Reshaping a nanobody against a TerB family protein

The nanobody covers a largely helical surface of a bacterial TerB family tellurite resistance protein, where nonpolar side chains lie among acidic and polar ones. All structures and binding outcomes here are computational predictions, with no measurement behind them.

Target sequence: MTQPQREALFDLLTLSIYADAHISLTEERLLESAFIAEGWDSEYPKSLFIDESFARAREMAESDDSIFDYINERAQVFTTKTAQKEVLGVVKGILKSDGETPEENEFYSLLVQALPKAK

Starting nanobody: QVQLVESGGGLVQAGGSLRLSCAASGSTRRILSMGWYRQAPGKERELVAAITINGNTNYADSVKGRFTISRDNAKNTVYLQMNSLKPEDTAVYYCNFQQFLFRGRRFRSINYWGKGTPVTVSS

Structure prediction before any mutation:
Amino acid sequence: MTQPQREALFDLLTLSIYADAHISLTEERLLESAFIAEGWDSEYPKSLFIDESFARAREMAESDDSIFDYINERAQVFTTKTAQKEVLGVVKGILKSDGETPEENEFYSLLVQALPKAK
Amino acid sequence: QVQLVESGGGLVQAGGSLRLSCAASGSTRRILSMGWYRQAPGKERELVAAITINGNTNYADSVKGRFTISRDNAKNTVYLQMNSLKPEDTAVYYCNFQQFLFRGRRFRSINYWGKGTPVTVSS
């Protein structure tokens, strides 16, 4: 995953915590799931990005329109089949650990439909 | 709160073409996907073609290469261009729009359906 893709995945996962009552993630698992625990390659401070991601997620979770737009916008960076498979695999793993069927989960469904055409 | 109106169906000879249209009105924000389904007498309704918000398309194997789905975002309209029609394509064609909702701190989706437009392909 590229740095923009790791950031987008982290933003999607933080949103899911506020917007999907049955998704449960510790901060440690969140960082590992988004590949930012070990894979930060930006001049922007990681700790500031994390704080801002939580703040954005809280704000975006206030309305249907903002949630829809946010997920759709963040999904656009996953432009290859490999990246899309990896992102969907992460979300599936989280849902399964919470006892969900990923293909029936509406956050997962929205993400699948929001992904761009893979190259 | 989305109303769907299909048009463009009718009777056509095998090998002919039809263009179906489906116009959406009402609260047309947050549309995830648009599509066409069909149901022949005595058969289950089946997906024909779908297009997502980002332009990804999906076709039933039986129509690949003959049918093309497209959309006009400004008009909230989805089209199905049906070429090289066969008697097996005879069915009622239904338009579907899928809308995203967030309610009760849960992600939701709603499917809206048109009343259907009949297509008859004679041999």

Numbering runs sequentially along each chain, without an antibody scheme. Every edit is in the nanobody, and each trial is compared with the template, the best design so far.

What does L32F+F100L do? This swap across CDR1 and CDR3 is predicted to diminish binding. In the template, L32 and F100 both rest against target F68 and L110, with F100 also reaching D64 and I67. The variant has no reliable pose, so neither edit can be singled out.

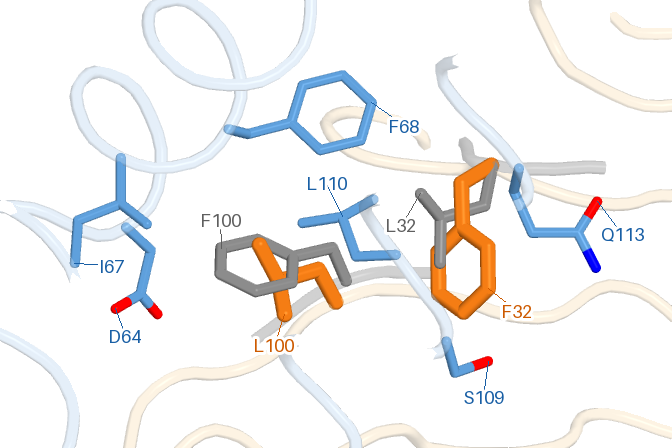
L32F+F100L near target I67, F68 and L110, with old side chains gray, new ones orange and target residues blue. These views use one predicted model apiece and draw its polar contacts as dashes; a bond that most other predictions lack is treated as absent in the text.

How does F100Y+R106I fare in CDR3? Predicted binding falls sharply. Tyrosine adds a hydroxyl to a ring in mostly nonpolar surroundings, while isoleucine replaces the arginine lying against target H22. Either could be costly, but the variant cannot be placed with confidence.

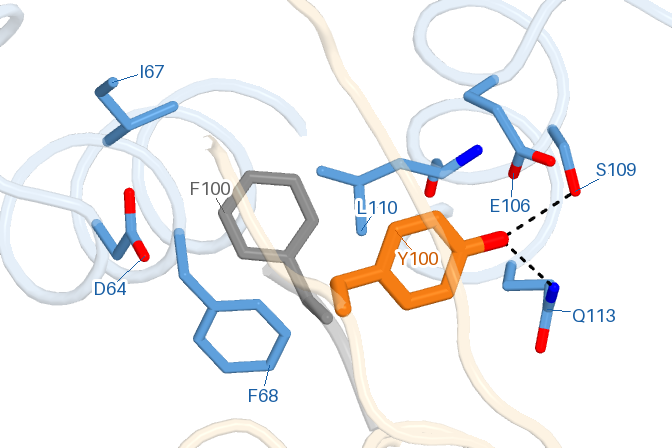
F100Y with target D64, I67, F68 and L110.

What about R30F+R105W? The pair is predicted to diminish binding greatly. R30 in CDR1 forms salt bridges with target D64 and D65, whereas R105 in CDR3 only grazes the target. Losing those bridges is a plausible cause, though no dependable pose emerges.

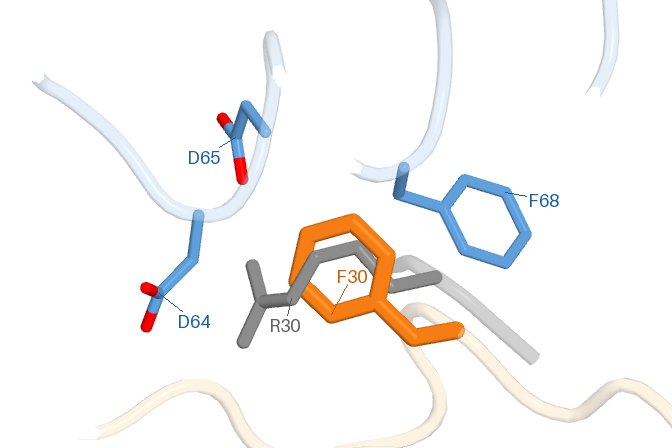
R30F with target D64, D65 and F68.

What happens with S33Q+I53Y? Binding is predicted to diminish. S33 in CDR1 hydrogen-bonds to target Q113, and I53 in CDR2 leans on target F68. Both replacements are larger and may crowd the interface, but the variant's placement is uncertain.

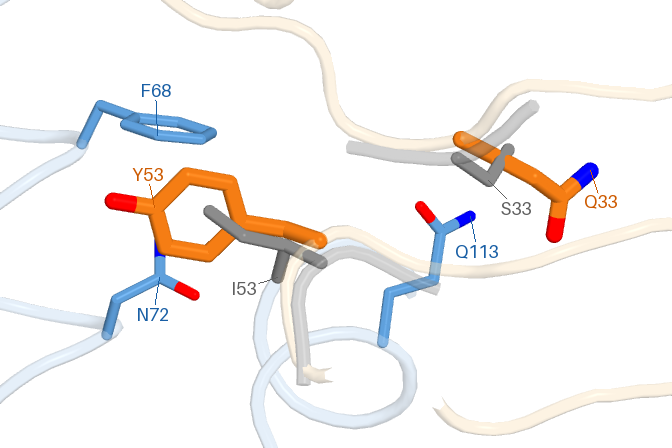
S33Q+I53Y with target F68, N72 and Q113.

What does L32I do in CDR1? It is predicted to boost binding and enters the template. Leucine touches target F68 and L110, whereas isoleucine touches L110 and Q113. Branching closer to the backbone may suit this spot, even though the nanobody's F102 loses a backbone hydrogen bond to target D64.

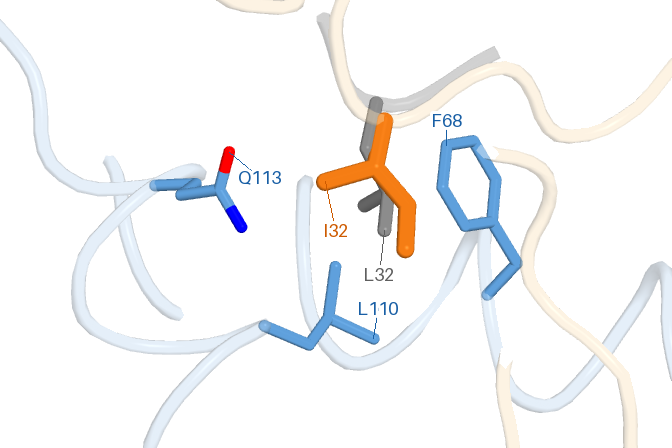
L32I with target F68, L110 and Q113.

How does S109R in CDR3 turn out? It is predicted to diminish binding sharply. Serine hydrogen-bonds to target E106. Arginine forms a salt bridge there and bonds to the target's S109 and Q113, and the F102 backbone bond returns. However, nanobody Q98 loses its bond to Q113 and R103 its bridge to D64, suggesting that the long side chain disrupts its neighbors.

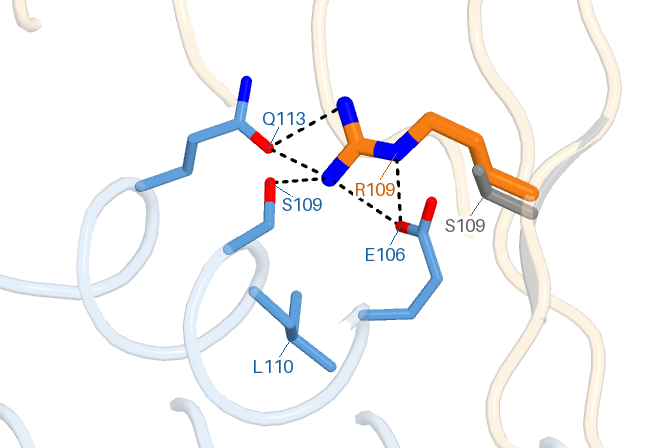
S109R with target E106, S109 and Q113.

What comes of R30K? A large drop in binding is predicted, with no trustworthy pose. Lysine keeps the positive charge, so charge alone seems insufficient. Arginine's flat, branched tip may be better at bridging target D64 and D65 while the side chain lies against F68.

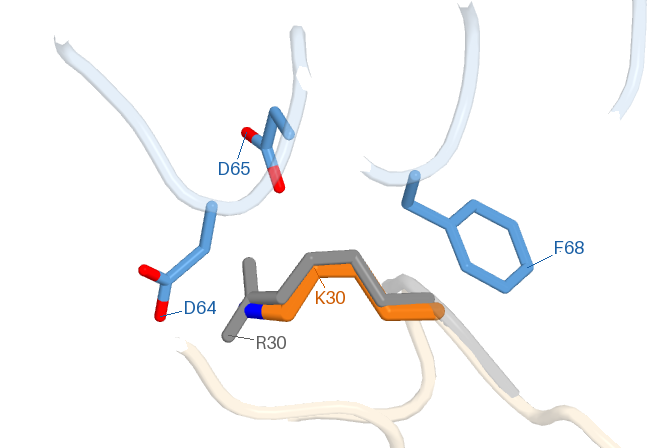
R30K with target D64, D65 and F68.

And S33F? This edit is predicted to diminish binding. Serine in the current template only brushes target Q113, as does phenylalanine, while neighboring I32 gains contact with target F68. These contacts do not explain the loss.

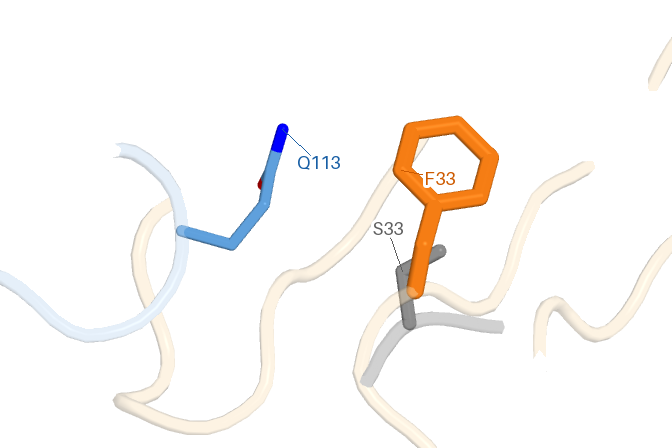
S33F with target Q113.

What is the effect of R106Y? Predicted binding diminishes steeply. In this template, R106 forms a salt bridge with target D20, and both hydrogen-bonds to and rests on H22. Neutral tyrosine cannot supply that bridge, a possible explanation, although its pose is unresolved.

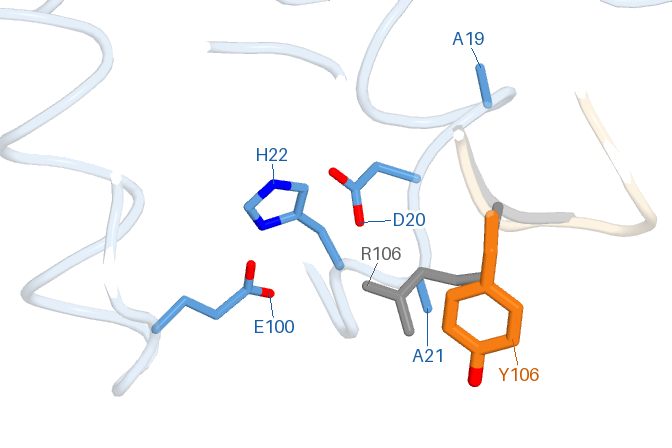
R106Y with target D20, A21 and H22.

What does F102N do in CDR3? Predicted binding is essentially unchanged, so the template stays. Phenylalanine lies against target A19, D64 and I67. Asparagine keeps the I67 contact, bonds to the A19 backbone and uses its own backbone to bond to D64. Nanobody R105 also engages target I17 and A21. Polar contacts apparently compensate for the missing ring.

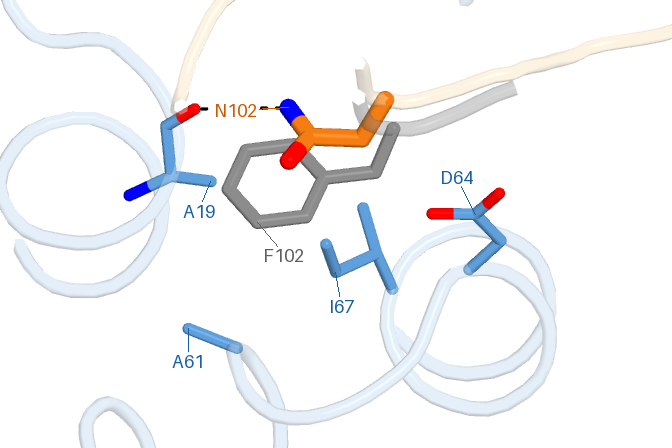
F102N with target A19, D64 and I67.

How does F102R+R108Y compare? The pair is predicted to boost binding, and both edits join the template. R102 keeps contact with target A19 and I67, bonds to the A19 and A61 backbones, and engages D64 through a salt bridge and a backbone hydrogen bond. R105 again reaches I17 and A21, while nanobody R29, R30 and R103 each lose a salt bridge. Position 108 hardly meets target E106 before or after, making R102 the likelier contributor, though the edits are not separated.

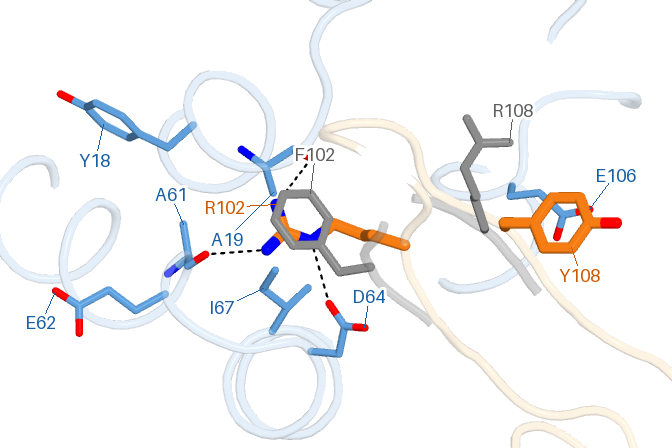
F102R+R108Y with target A19, A61, D64, I67 and E106.

What follows from N56Q+R102K? Together they are predicted to diminish binding. K102 retains the nonpolar contacts but lacks arginine's salt bridge to target D64 and its bonds to the A19 and A61 backbones. In CDR2, Q56 keeps a bond to the target's L115 backbone but trades K117 for V112. Either change could account for the decline.

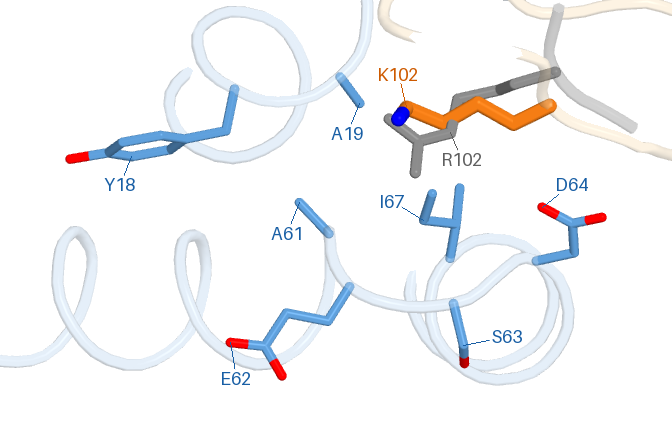
R102K with target A19, A61, D64 and I67.

Where does R30M+F107E lead? Binding is predicted to diminish greatly, and no convincing pose is found. Methionine cannot keep R30's salt bridge to target D65. The nanobody's F107 in CDR3 nestles among target A19, I67, I71 and F107, with acidic D20 and E106 alongside, probably a hostile setting for glutamate. The two effects cannot be separated.

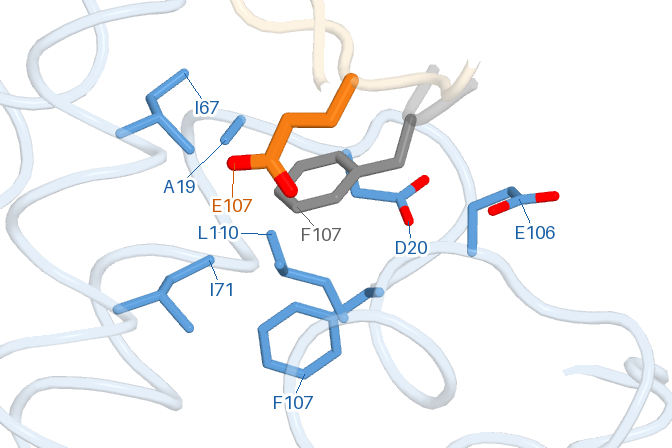
F107E, with the variant laid onto the earlier design's pose, beside target A19, D20, I67, I71, E106 and F107.

What does N54G do in CDR2? It is predicted to boost binding and is carried into the template. Asparagine bonds to the backbone of target A114. Glycine instead makes a backbone-to-backbone hydrogen bond with Q113, and nanobody T52 gains a bond to that same backbone, although R106 loses a bridge to target E100. Removing the side chain probably lets the loop settle closer.

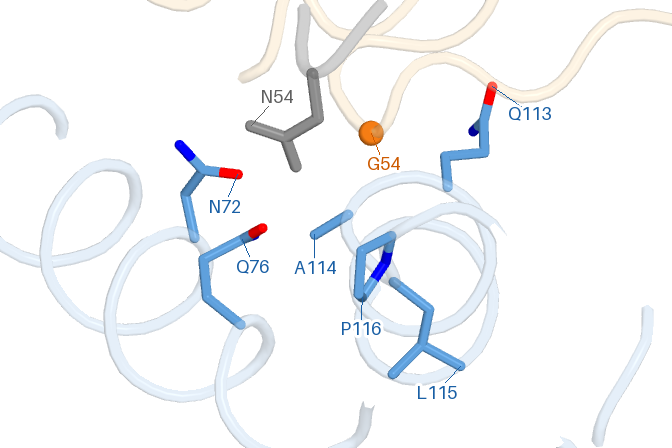
N54G with target Q113, A114 and L115.

What about G54V+G55L? Predicted binding diminishes. V54 touches target A114 but gives up the Q113 backbone bond, and L55 finds no stable partner where glycine skimmed K117. T52 loses its Q113 bond, and I53 loses contact with target N72 and A114. Added bulk at either position may displace the loop.

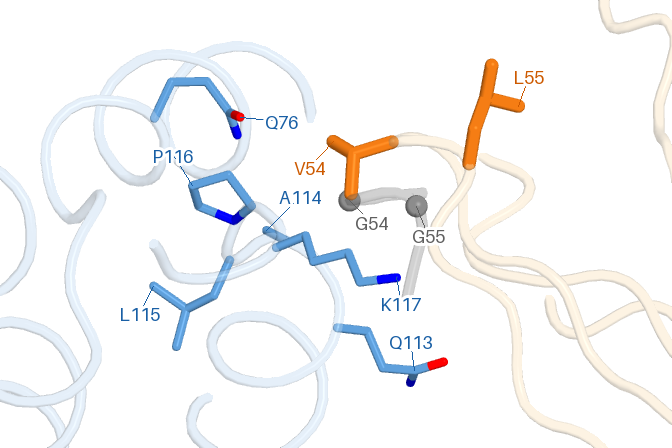
G54V+G55L with target Q113, A114 and K117.

How does S109G fare? It is predicted to diminish binding. Glycine lacks the hydroxyl that bonds to target E106, and R102 also loses its salt bridge to D64. Since arginine also scores below serine here, a small hydrogen-bonding side chain seems the best fit.

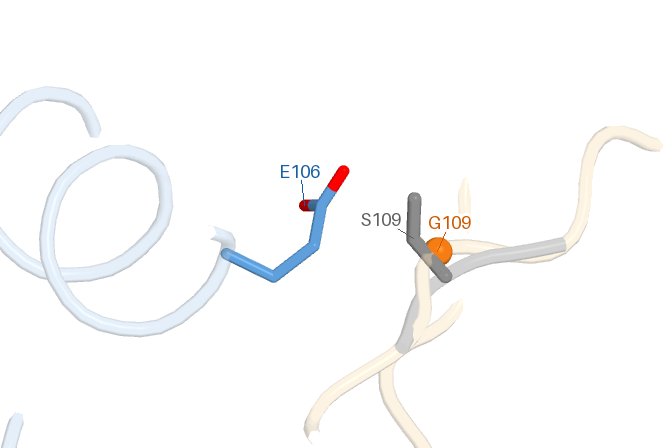
S109G with target E106.

What happens with G54Y? The edit is predicted to diminish binding substantially. Tyrosine rests on target N72 and Q76, and nanobody N56 gains a bond to the K117 backbone. But positions 52 and 54 lose their bonds to Q113, and I53 leaves N72, again suggesting that a side chain here holds the loop away.

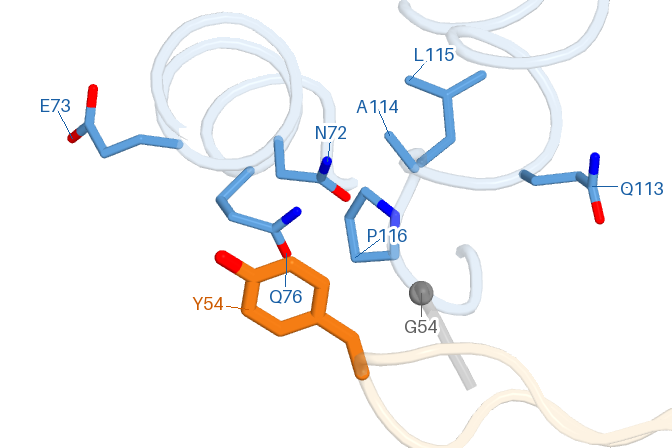
G54Y with target N72, Q76 and Q113.

The best design overall carries L32I+N54G+F102R+R108Y. It has a confidently modelled interface and is predicted to bind far better than the starting nanobody.

Final nanobody: QVQLVESGGGLVQAGGSLRLSCAASGSTRRIISMGWYRQAPGKERELVAAITIGGNTNYADSVKGRFTISRDNAKNTVYLQMNSLKPEDTAVYYCNFQQFLRRGRRFYSINYWGKGTPVTVSS

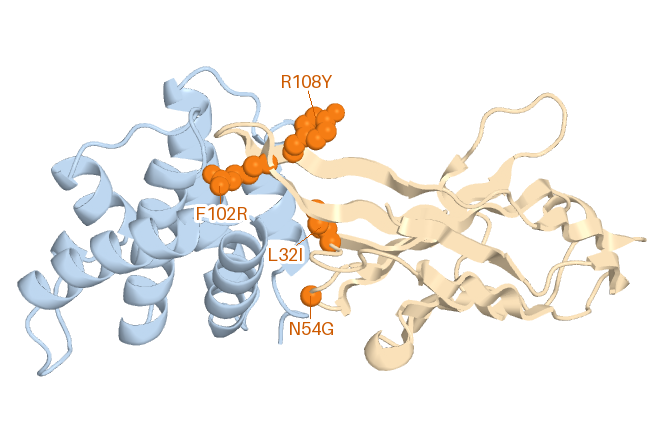
The whole final complex, with the target pale blue, the nanobody pale orange and side chains that differ from the start as orange spheres.

The predictions favor a nonpolar core on the nanobody: phenylalanines at 100 and 107 and isoleucines at 32 and 53, together covering target I67, F68, I71 and L110. Evidence for keeping 53, 100 and 107 comes only from paired edits. Around this core they favor arginines, with R30 at target D65, R102 at D64 and nearby backbone, and R106 at H22. The nanobody's R29, R105, N56 and Q98 add further polar contacts. Glycine at 54 lets CDR2 meet the target's Q113 backbone, and serine at 109 suits target E106.

The predictions argue against bulk at nanobody positions 33, 54 and 109, removing the hydroxyl at 109, replacing R106 with tyrosine, and treating lysine as interchangeable with arginine. A new contact appears worthwhile only when the surrounding interface can accommodate it.